# Minibinder substitutions against the fusarin C synthetase carrier domain

The target was the carrier domain of fusarin C synthetase from the fungus Gibberella fujikuroi.

Target sequence: EILAVVEEEFCTKLERLLQAEAGFVKTSQSLLGLGVDSLVAAEIRSWFLKELEVDTPVLEILNTASITELCSTVVSHL

Starting minibinder, 73 residues: SYNYENFSERDYSFIEDVAEAVYLELKQKGEDANVDTLFDKVYKALKPEFEDVASEEEFREVVEEIAEEVVSR

Here is the predicted structure of the unmutated complex.
Amino acid sequence: EILAVVEEEFCTKLERLLQAEAGFVKTSQSLLGLGVDSLVAAEIRSWFLKELEVDTPVLEILNTASITELCSTVVSHL
Amino acid sequence: SYNYENFSERDYSFIEDVAEAVYLELKQKGEDANVDTLFDKVYKALKPEFEDVASEEEFREVVEEIAEEVVSR
């Protein structure tokens, strides 16, 4: 299932960006709730573009309600 | 405005998107939201993305131009 794969890889990437332990990030959480700022969001945008060739603007990343919603939107543009 | 040969429209849009987000964040936090501060944050954040795209000088000039444009809006 593509969505599950994307979510897993994204959470791993985000845990590295936040210097958090494995499992800290849950797909039901929002990025703002995790303390993601504009610079971390820029790294996320770059990752989606490089890995998936999907361009998701920084403000859209920051305003998403949950990681699942963000990843679902990204997958819909594959 | 002039386009640098090594920067696509997508590259400009990306840099502008980041600059706008950083600018709004600086204003919301009550920090100095001036060209120099915006430039420094955007340049440092995006330098790794553009190391293989253009010279440091070209990248610096593009970021400075975009930072000036964003602040003047």

The site was a helical surface of the target, mixing nonpolar residues such as Leu32, Leu39, Val58 and Leu59 with polar ones such as Ser38, Glu43 and Arg45. All structures and effects on binding came from a model's assessment of the interface and were computed rather than measured. Each step was compared with the parent sequence, the best design up to that point.

## V22E/L24F/E49R

The starting binder had no reliable placement on the target, so Val22 and Phe24's predecessor Leu24 in helix 1, and Glu49 in helix 2, had no assignable contacts. The call for V22E/L24F/E49R was that predicted binding rose sharply, and the variant became the parent sequence.

Glu22 hydrogen-bonded to target Ser38, Phe24 lay against target Leu59, and Arg49 formed a salt bridge with target Glu43. The charge reversal may have turned repulsion into attraction while the ring added nonpolar contact, but no single substitution could be credited.

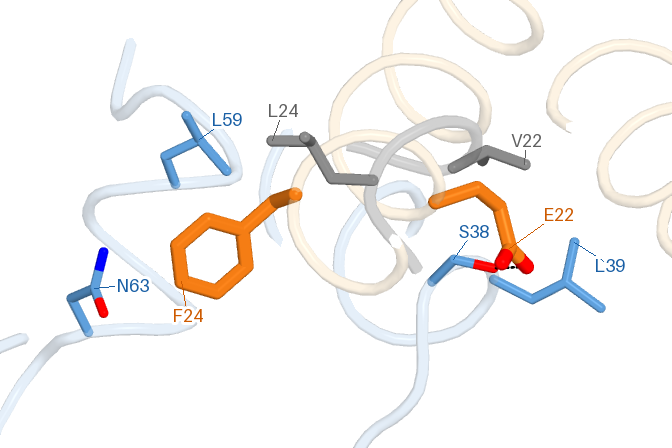
L24F and V22E near target Ser38, Leu39, Leu59 and Asn63, with old side chains gray, new ones orange and target residues blue. Only one of the repeated predictions is pictured each time, with dashes for its possible hydrogen bonds; the discussion ignores those that don't recur across predictions.

## Q28R

Gln28, in binder helix 1, had no lasting contact with the target. Scoring Q28R suggested better binding in the model, and it was carried forward.

Arg28 only grazed target Leu32, but binder Phe24, a turn away, gained contacts with target Leu62 and Asn63. The benefit may therefore have been indirect, through better seating of the aromatic ring.

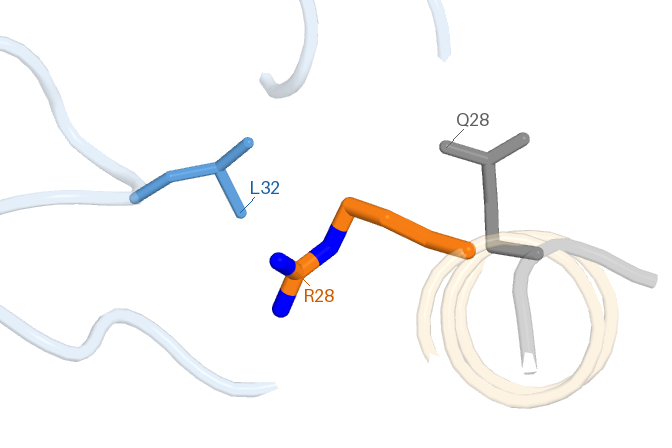
Q28R beside target Leu32.

## E25L/F50K/S55P

Binder Glu25 in helix 1 brushed target Leu32, while Phe50 in helix 2 and Ser55 in a loop made no consistent contact. The E25L/F50K/S55P variant was predicted to associate far less readily than the parent sequence and was dropped.

Leu25 met target Asp37, Ser38 and Leu62, and binder Glu20 and Ala21 gained packing around target Val58, but Arg49 lost its salt bridge to target Glu43. The binder seemingly shifted, and the added contacts did not make a better interface.

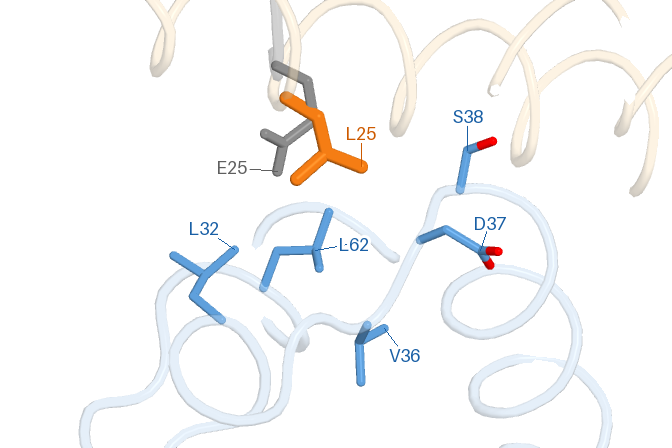
E25L among target Leu32, Val36, Asp37, Ser38 and Leu62.

## F50K

This step changed only binder Phe50, the helix 2 residue with no regular target partner. The F50K change seemed to hurt predicted binding and was not kept.

Lys50 had no regular partner either, so contacts did not explain the result. The phenylalanine may have supported the binder's own fold, and its loss probably contributed to the previous step's larger decline.

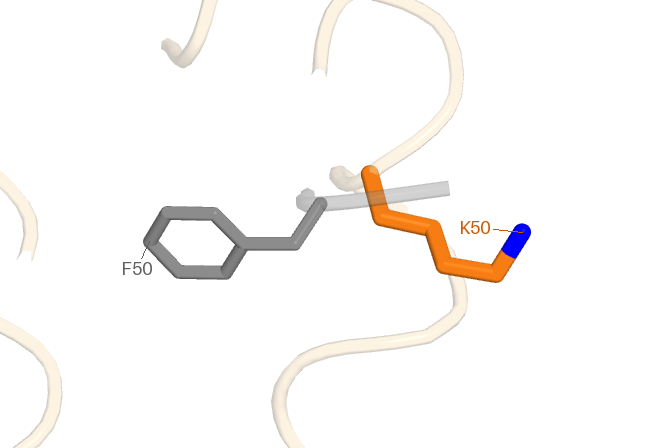
F50K, with no target residue near enough to draw.

## S13D/D17S/R28Q/A45G

In binder helix 1, Ser13 hydrogen-bonded to target Arg45, Asp17 formed a salt bridge with that arginine and lay against target Ala42 and Val58, and Arg28 grazed target Leu32. Ala45 in helix 2 skimmed target Ser38. For S13D/D17S/R28Q/A45G, the computed call was binding steeply down, and the parent sequence stood.

The variant could not be placed reliably. Undoing Q28R probably cost something, but an earlier design had docked with Gln28, so the combination was the likelier cause.

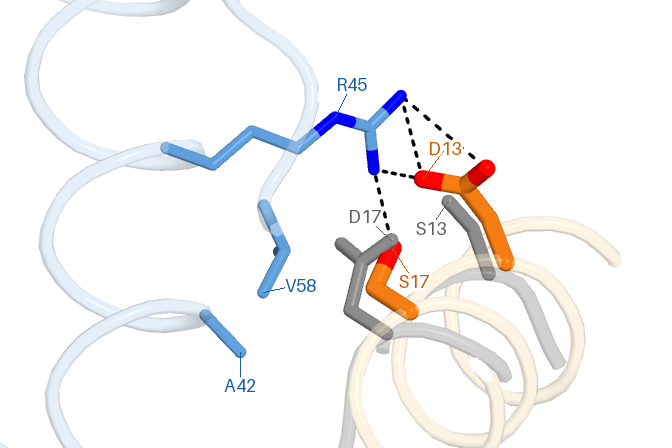
D17S and S13D near target Ala42, Arg45 and Val58.

## D17S/E25L/P48A/F59L

Binder Asp17 paired with target Arg45, and Glu25 lightly touched target Leu32. Pro48 in helix 2 and Phe59 in helix 3 had no persistent contacts. Scoring D17S/E25L/P48A/F59L pointed to better predicted binding, and all four entered the parent sequence.

Ser17 replaced the salt bridge with a hydrogen bond and stayed against target Ala42 and Val58. Leu25 only brushed target Leu32 and Ser38. Binder Ala21 gained packing on target Val58, while Val18 lost it on target Ser38. A small neutral side chain evidently sufficed at position 17, though the source of the gain was unresolved. Both D17S and E25L had appeared in rejected sets, a reminder that a group's outcome need not apply to each member.

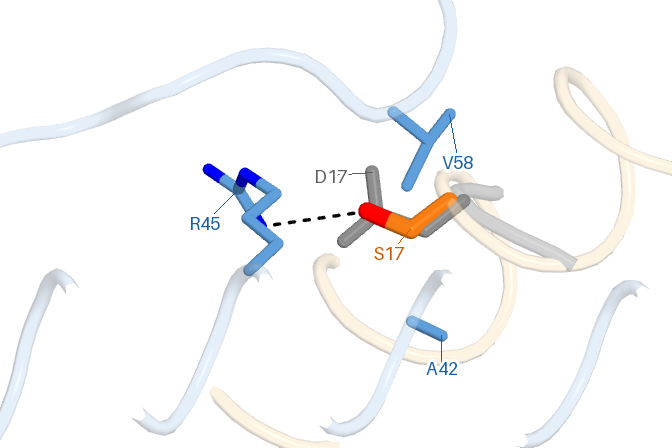
D17S beside target Ala42, Arg45 and Val58.

## F14L/A21Q/L25N/R49L

In binder helix 1, Phe14 covered target Leu39, Ala42 and Glu43, Ala21 sat against target Ser38 and Val58, and Leu25 made glancing contacts. Arg49 paired with target Glu43. The F14L/A21Q/L25N/R49L variant was expected to associate much less readily and was discarded.

No dependable complex emerged. Plausible causes included the missing ring, the lost positive charge and crowding by glutamine at position 21.

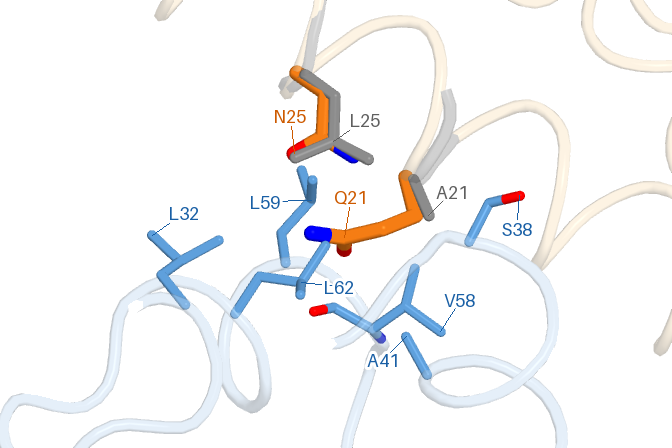
A21Q and L25N, overlaid on the parent's pose, near target Leu32, Ser38, Val58 and Leu62.

## S17Q/E20F/A21I/E22S

Along binder helix 1, Ser17 and Glu22 hydrogen-bonded to target Arg45 and Ser38 respectively, Glu20 skimmed target Val58 and Leu59, and Ala21 rested on target Ser38 and Val58. The S17Q/E20F/A21I/E22S change appeared to hurt modelled binding badly and was rejected.

The model found no convincing placement. Larger side chains at 17, 20 and 21 may have held the helix away from the target.

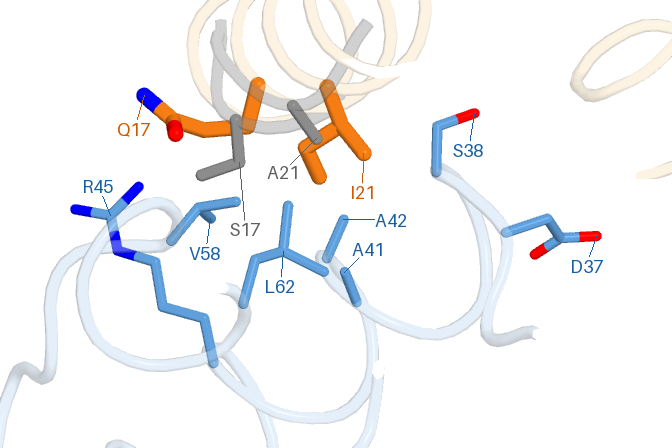
A21I and S17Q near target Ser38, Ala41, Ala42, Arg45 and Val58.

## S13N/F14M/F24Y/R28G

Binder Ser13 hydrogen-bonded to target Arg45, and Phe14 covered the patch around target Leu39. Farther along helix 1, Phe24 contacted target Leu32, Leu59, Leu62 and Asn63, and Arg28 by now rested on target Leu32. The call for S13N/F14M/F24Y/R28G was that predicted binding fell, leaving the parent sequence in place.

Asn13 lost the hydrogen bond, Met14 no longer reached target Leu39, and neither Tyr24 nor Gly28 held target Leu32. Tyr24 added a hydrogen bond to target Asn63 and binder Val18 regained target Ser38, apparently too little to offset those losses.

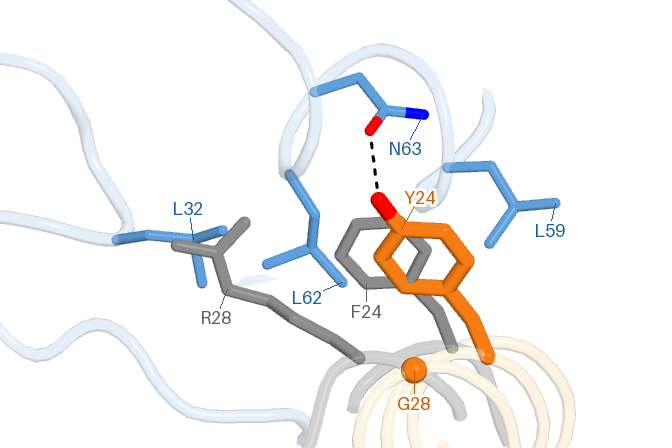
F24Y and R28G near target Leu32, Leu59, Leu62 and Asn63.

## S17I/A21M/A45L

Binder Ser17 and Ala21 both lay against target Val58, with the serine also bonded to target Arg45. Ala45 in helix 2 brushed target Ser38 and Leu39. Scoring S17I/A21M/A45L suggested far poorer computed binding, and it was set aside.

The binder had no well-defined position. Each substitution enlarged a small residue near the target, so crowding probably outweighed any benefit from extra hydrophobic surface.

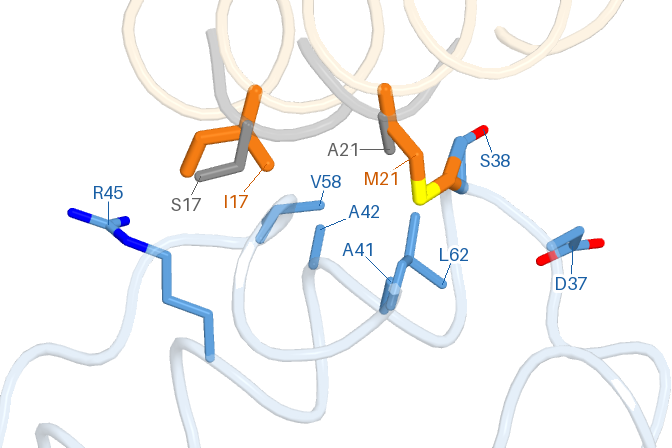
A21M and S17I near target Ser38, Ala42, Arg45, Val58 and Leu62.

## F14Y/E22L/L25R/L46R

Binder Phe14 lay over target Leu39, Ala42 and Glu43, and Glu22 hydrogen-bonded to target Ser38. Leu25 grazed target Leu32 and Ser38, as Leu46 in helix 2 did target Leu39. The F14Y/E22L/L25R/L46R variant was predicted to associate far less readily and was not retained.

No trustworthy arrangement was found. A leucine side chain at 22 could not hydrogen-bond, and the arginines brought charge near nonpolar surface, either of which might have mattered.

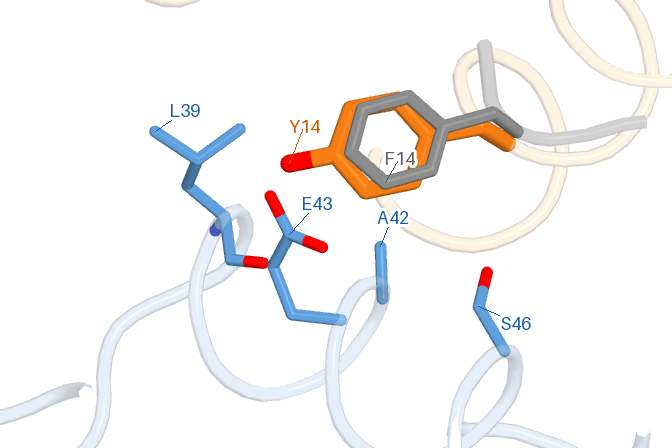
F14Y, overlaid on the parent's pose, near target Leu39, Ala42, Glu43 and Ser46.

## A21S/E22V/R49H

Binder Ala21 and Glu22 met target Ser38, and Arg49 bridged to target Glu43. The A21S/E22V/R49H change seemed to hurt predicted binding severely, so the parent sequence remained.

Docking became uncertain. Valine restored the starting residue at 22, and histidine is shorter than arginine and mostly uncharged, so the polar interactions introduced in the first step were probably lost.

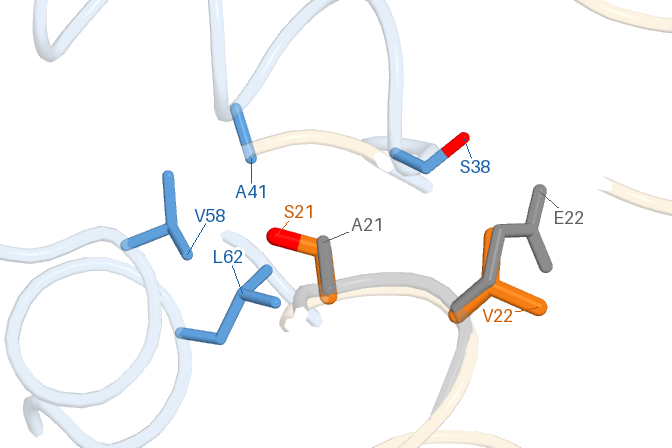
A21S and E22V, overlaid on the parent's pose, near target Ser38, Ala41, Val58 and Leu62.

## F14Y/E22N/R28T/R49K

Binder Phe14, Glu22, Arg28 and Arg49 engaged the target at the Leu39 patch, Ser38, Leu32 and Glu43 respectively. For F14Y/E22N/R28T/R49K, the computed call was binding down, and the set was dropped.

Asn22 preserved the hydrogen bond to target Ser38. Tyr14 hydrogen-bonded to target Glu43, but it and binder Val18 both lost target Leu39. Thr28 made no stable contact, and Lys49 scarcely reached target Glu43. Even the conservative replacements seemed to alter the fit, and positive charge alone did not preserve the salt bridge.

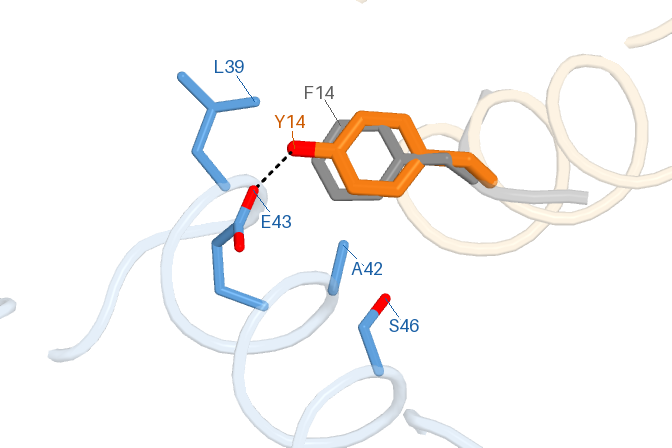
F14Y beside target Leu39, Ala42, Glu43 and Ser46.

## S13D/A45G/A54G

Binder Ser13 hydrogen-bonded to target Arg45, Ala45 skimmed target Ser38 and Leu39, and loop residue Ala54 had no consistent partner. Scoring S13D/A45G/A54G suggested essentially unchanged binding in the model, and the parent sequence was retained.

Asp13 only brushed target Arg45 despite its opposite charge, and Gly45 grazed target Leu39. The hydrogen bond from position 13 thus looked dispensable. S13D and A45G were also unlikely to explain the earlier S13D/D17S/R28Q/A45G result by themselves.

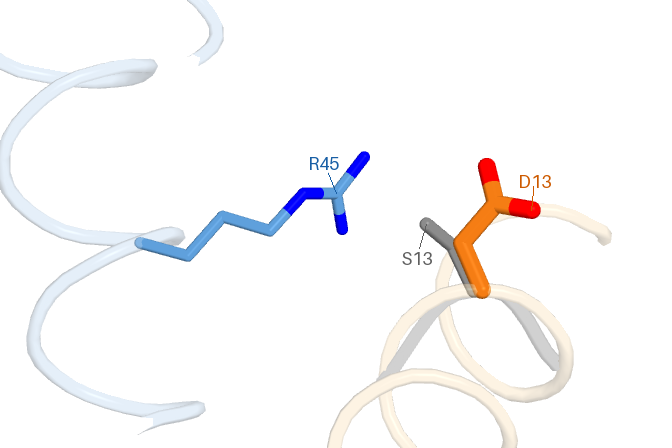
S13D beside target Arg45.

## S13Y/F14E/A21V/R49V

Binder Ser13 contacted target Arg45, Phe14 and Arg49 both met target Glu43, and Ala21 sat on target Ser38 and Val58. The S13Y/F14E/A21V/R49V variant was expected to associate much less readily and was rejected.

Tyr13 hardly touched target Arg45. Glu14 put negative charge beside target Glu43, while Val49 traded the salt bridge for contact with target Leu39, probably leaving that repulsion unbalanced. Val21 additionally reached target Leu62, but binder Phe24 lost target Asn63 and Arg28 lost target Leu32, as though that end of the helix had been displaced.

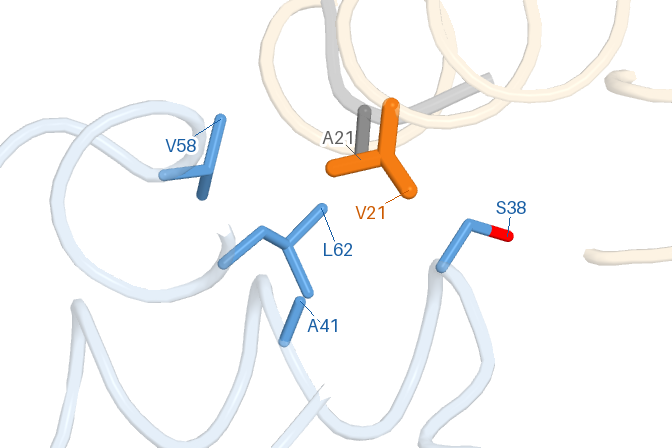
A21V among target Ser38, Ala41, Val58 and Leu62.

## S17E/A21L/F24Y

Binder Ser17 and Ala21 flanked target Val58, and Phe24 lay on target Leu32, Leu59, Leu62 and Asn63. The S17E/A21L/F24Y change appeared to hurt modelled binding greatly and was not adopted.

The variant had no credible placement. Tyr24 had been compatible with docking before, which pointed toward the added bulk at 17 or 21, even though glutamate could in principle have paired with target Arg45.

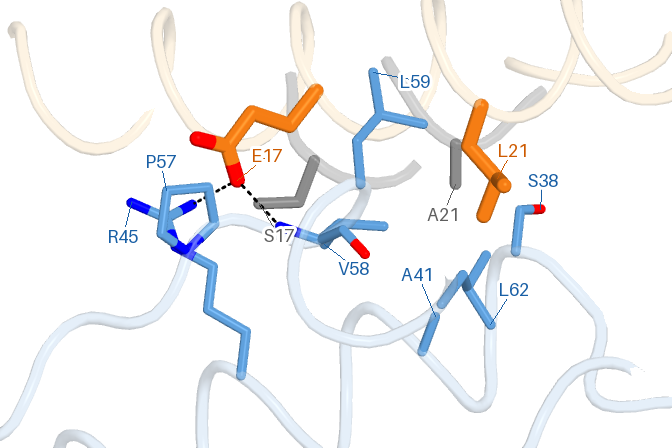
A21L and S17E near target Ser38, Ala41, Arg45, Val58 and Leu62.

## The final design and what the target favored

The best design carried D17S/V22E/L24F/E25L/Q28R/P48A/E49R/F59L. It had a confidently modelled interface and was predicted to bind far better than the start.

Final sequence: SYNYENFSERDYSFIESVAEAEYFLLKRKGEDANVDTLFDKVYKALKARFEDVASEEELREVVEEIAEEVVSR

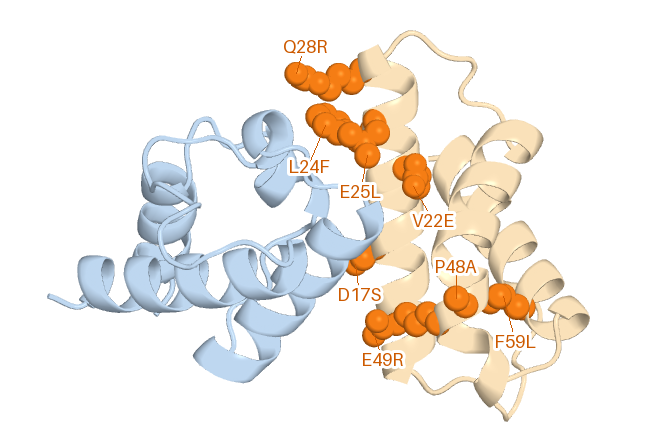
The whole final complex, with the target pale blue, the binder pale orange and side chains that differ from the start as orange spheres.

The predictions favored an interface carried by binder helix 1, with small residues between two aromatic ones. Phe14 covered target Leu39, Ala42 and Glu43, assisted by Val18 on the same leucine. Phe24 covered target Leu32, Leu59, Leu62 and Asn63, with Arg28 alongside, the only substitution to improve predicted binding in a step of its own. Between the rings, Ser17 and Ala21 seemed to let the helix lie close to target Val58.

The favored polar contacts were a hydrogen bond from binder position 22 to target Ser38, another from Ser17 to target Arg45, and a salt bridge from Arg49 in helix 2 to target Glu43. Binder Ser13 appeared more tolerant of change.

The predictions disfavored bulky residues at binder position 17, every replacement tried for Ala21 or Phe14, negative charge near target Glu43, and loss of Arg49, although all of these were inferred from combined substitutions. They also favored keeping binder Phe50 over lysine, despite its having no steady role at the interface.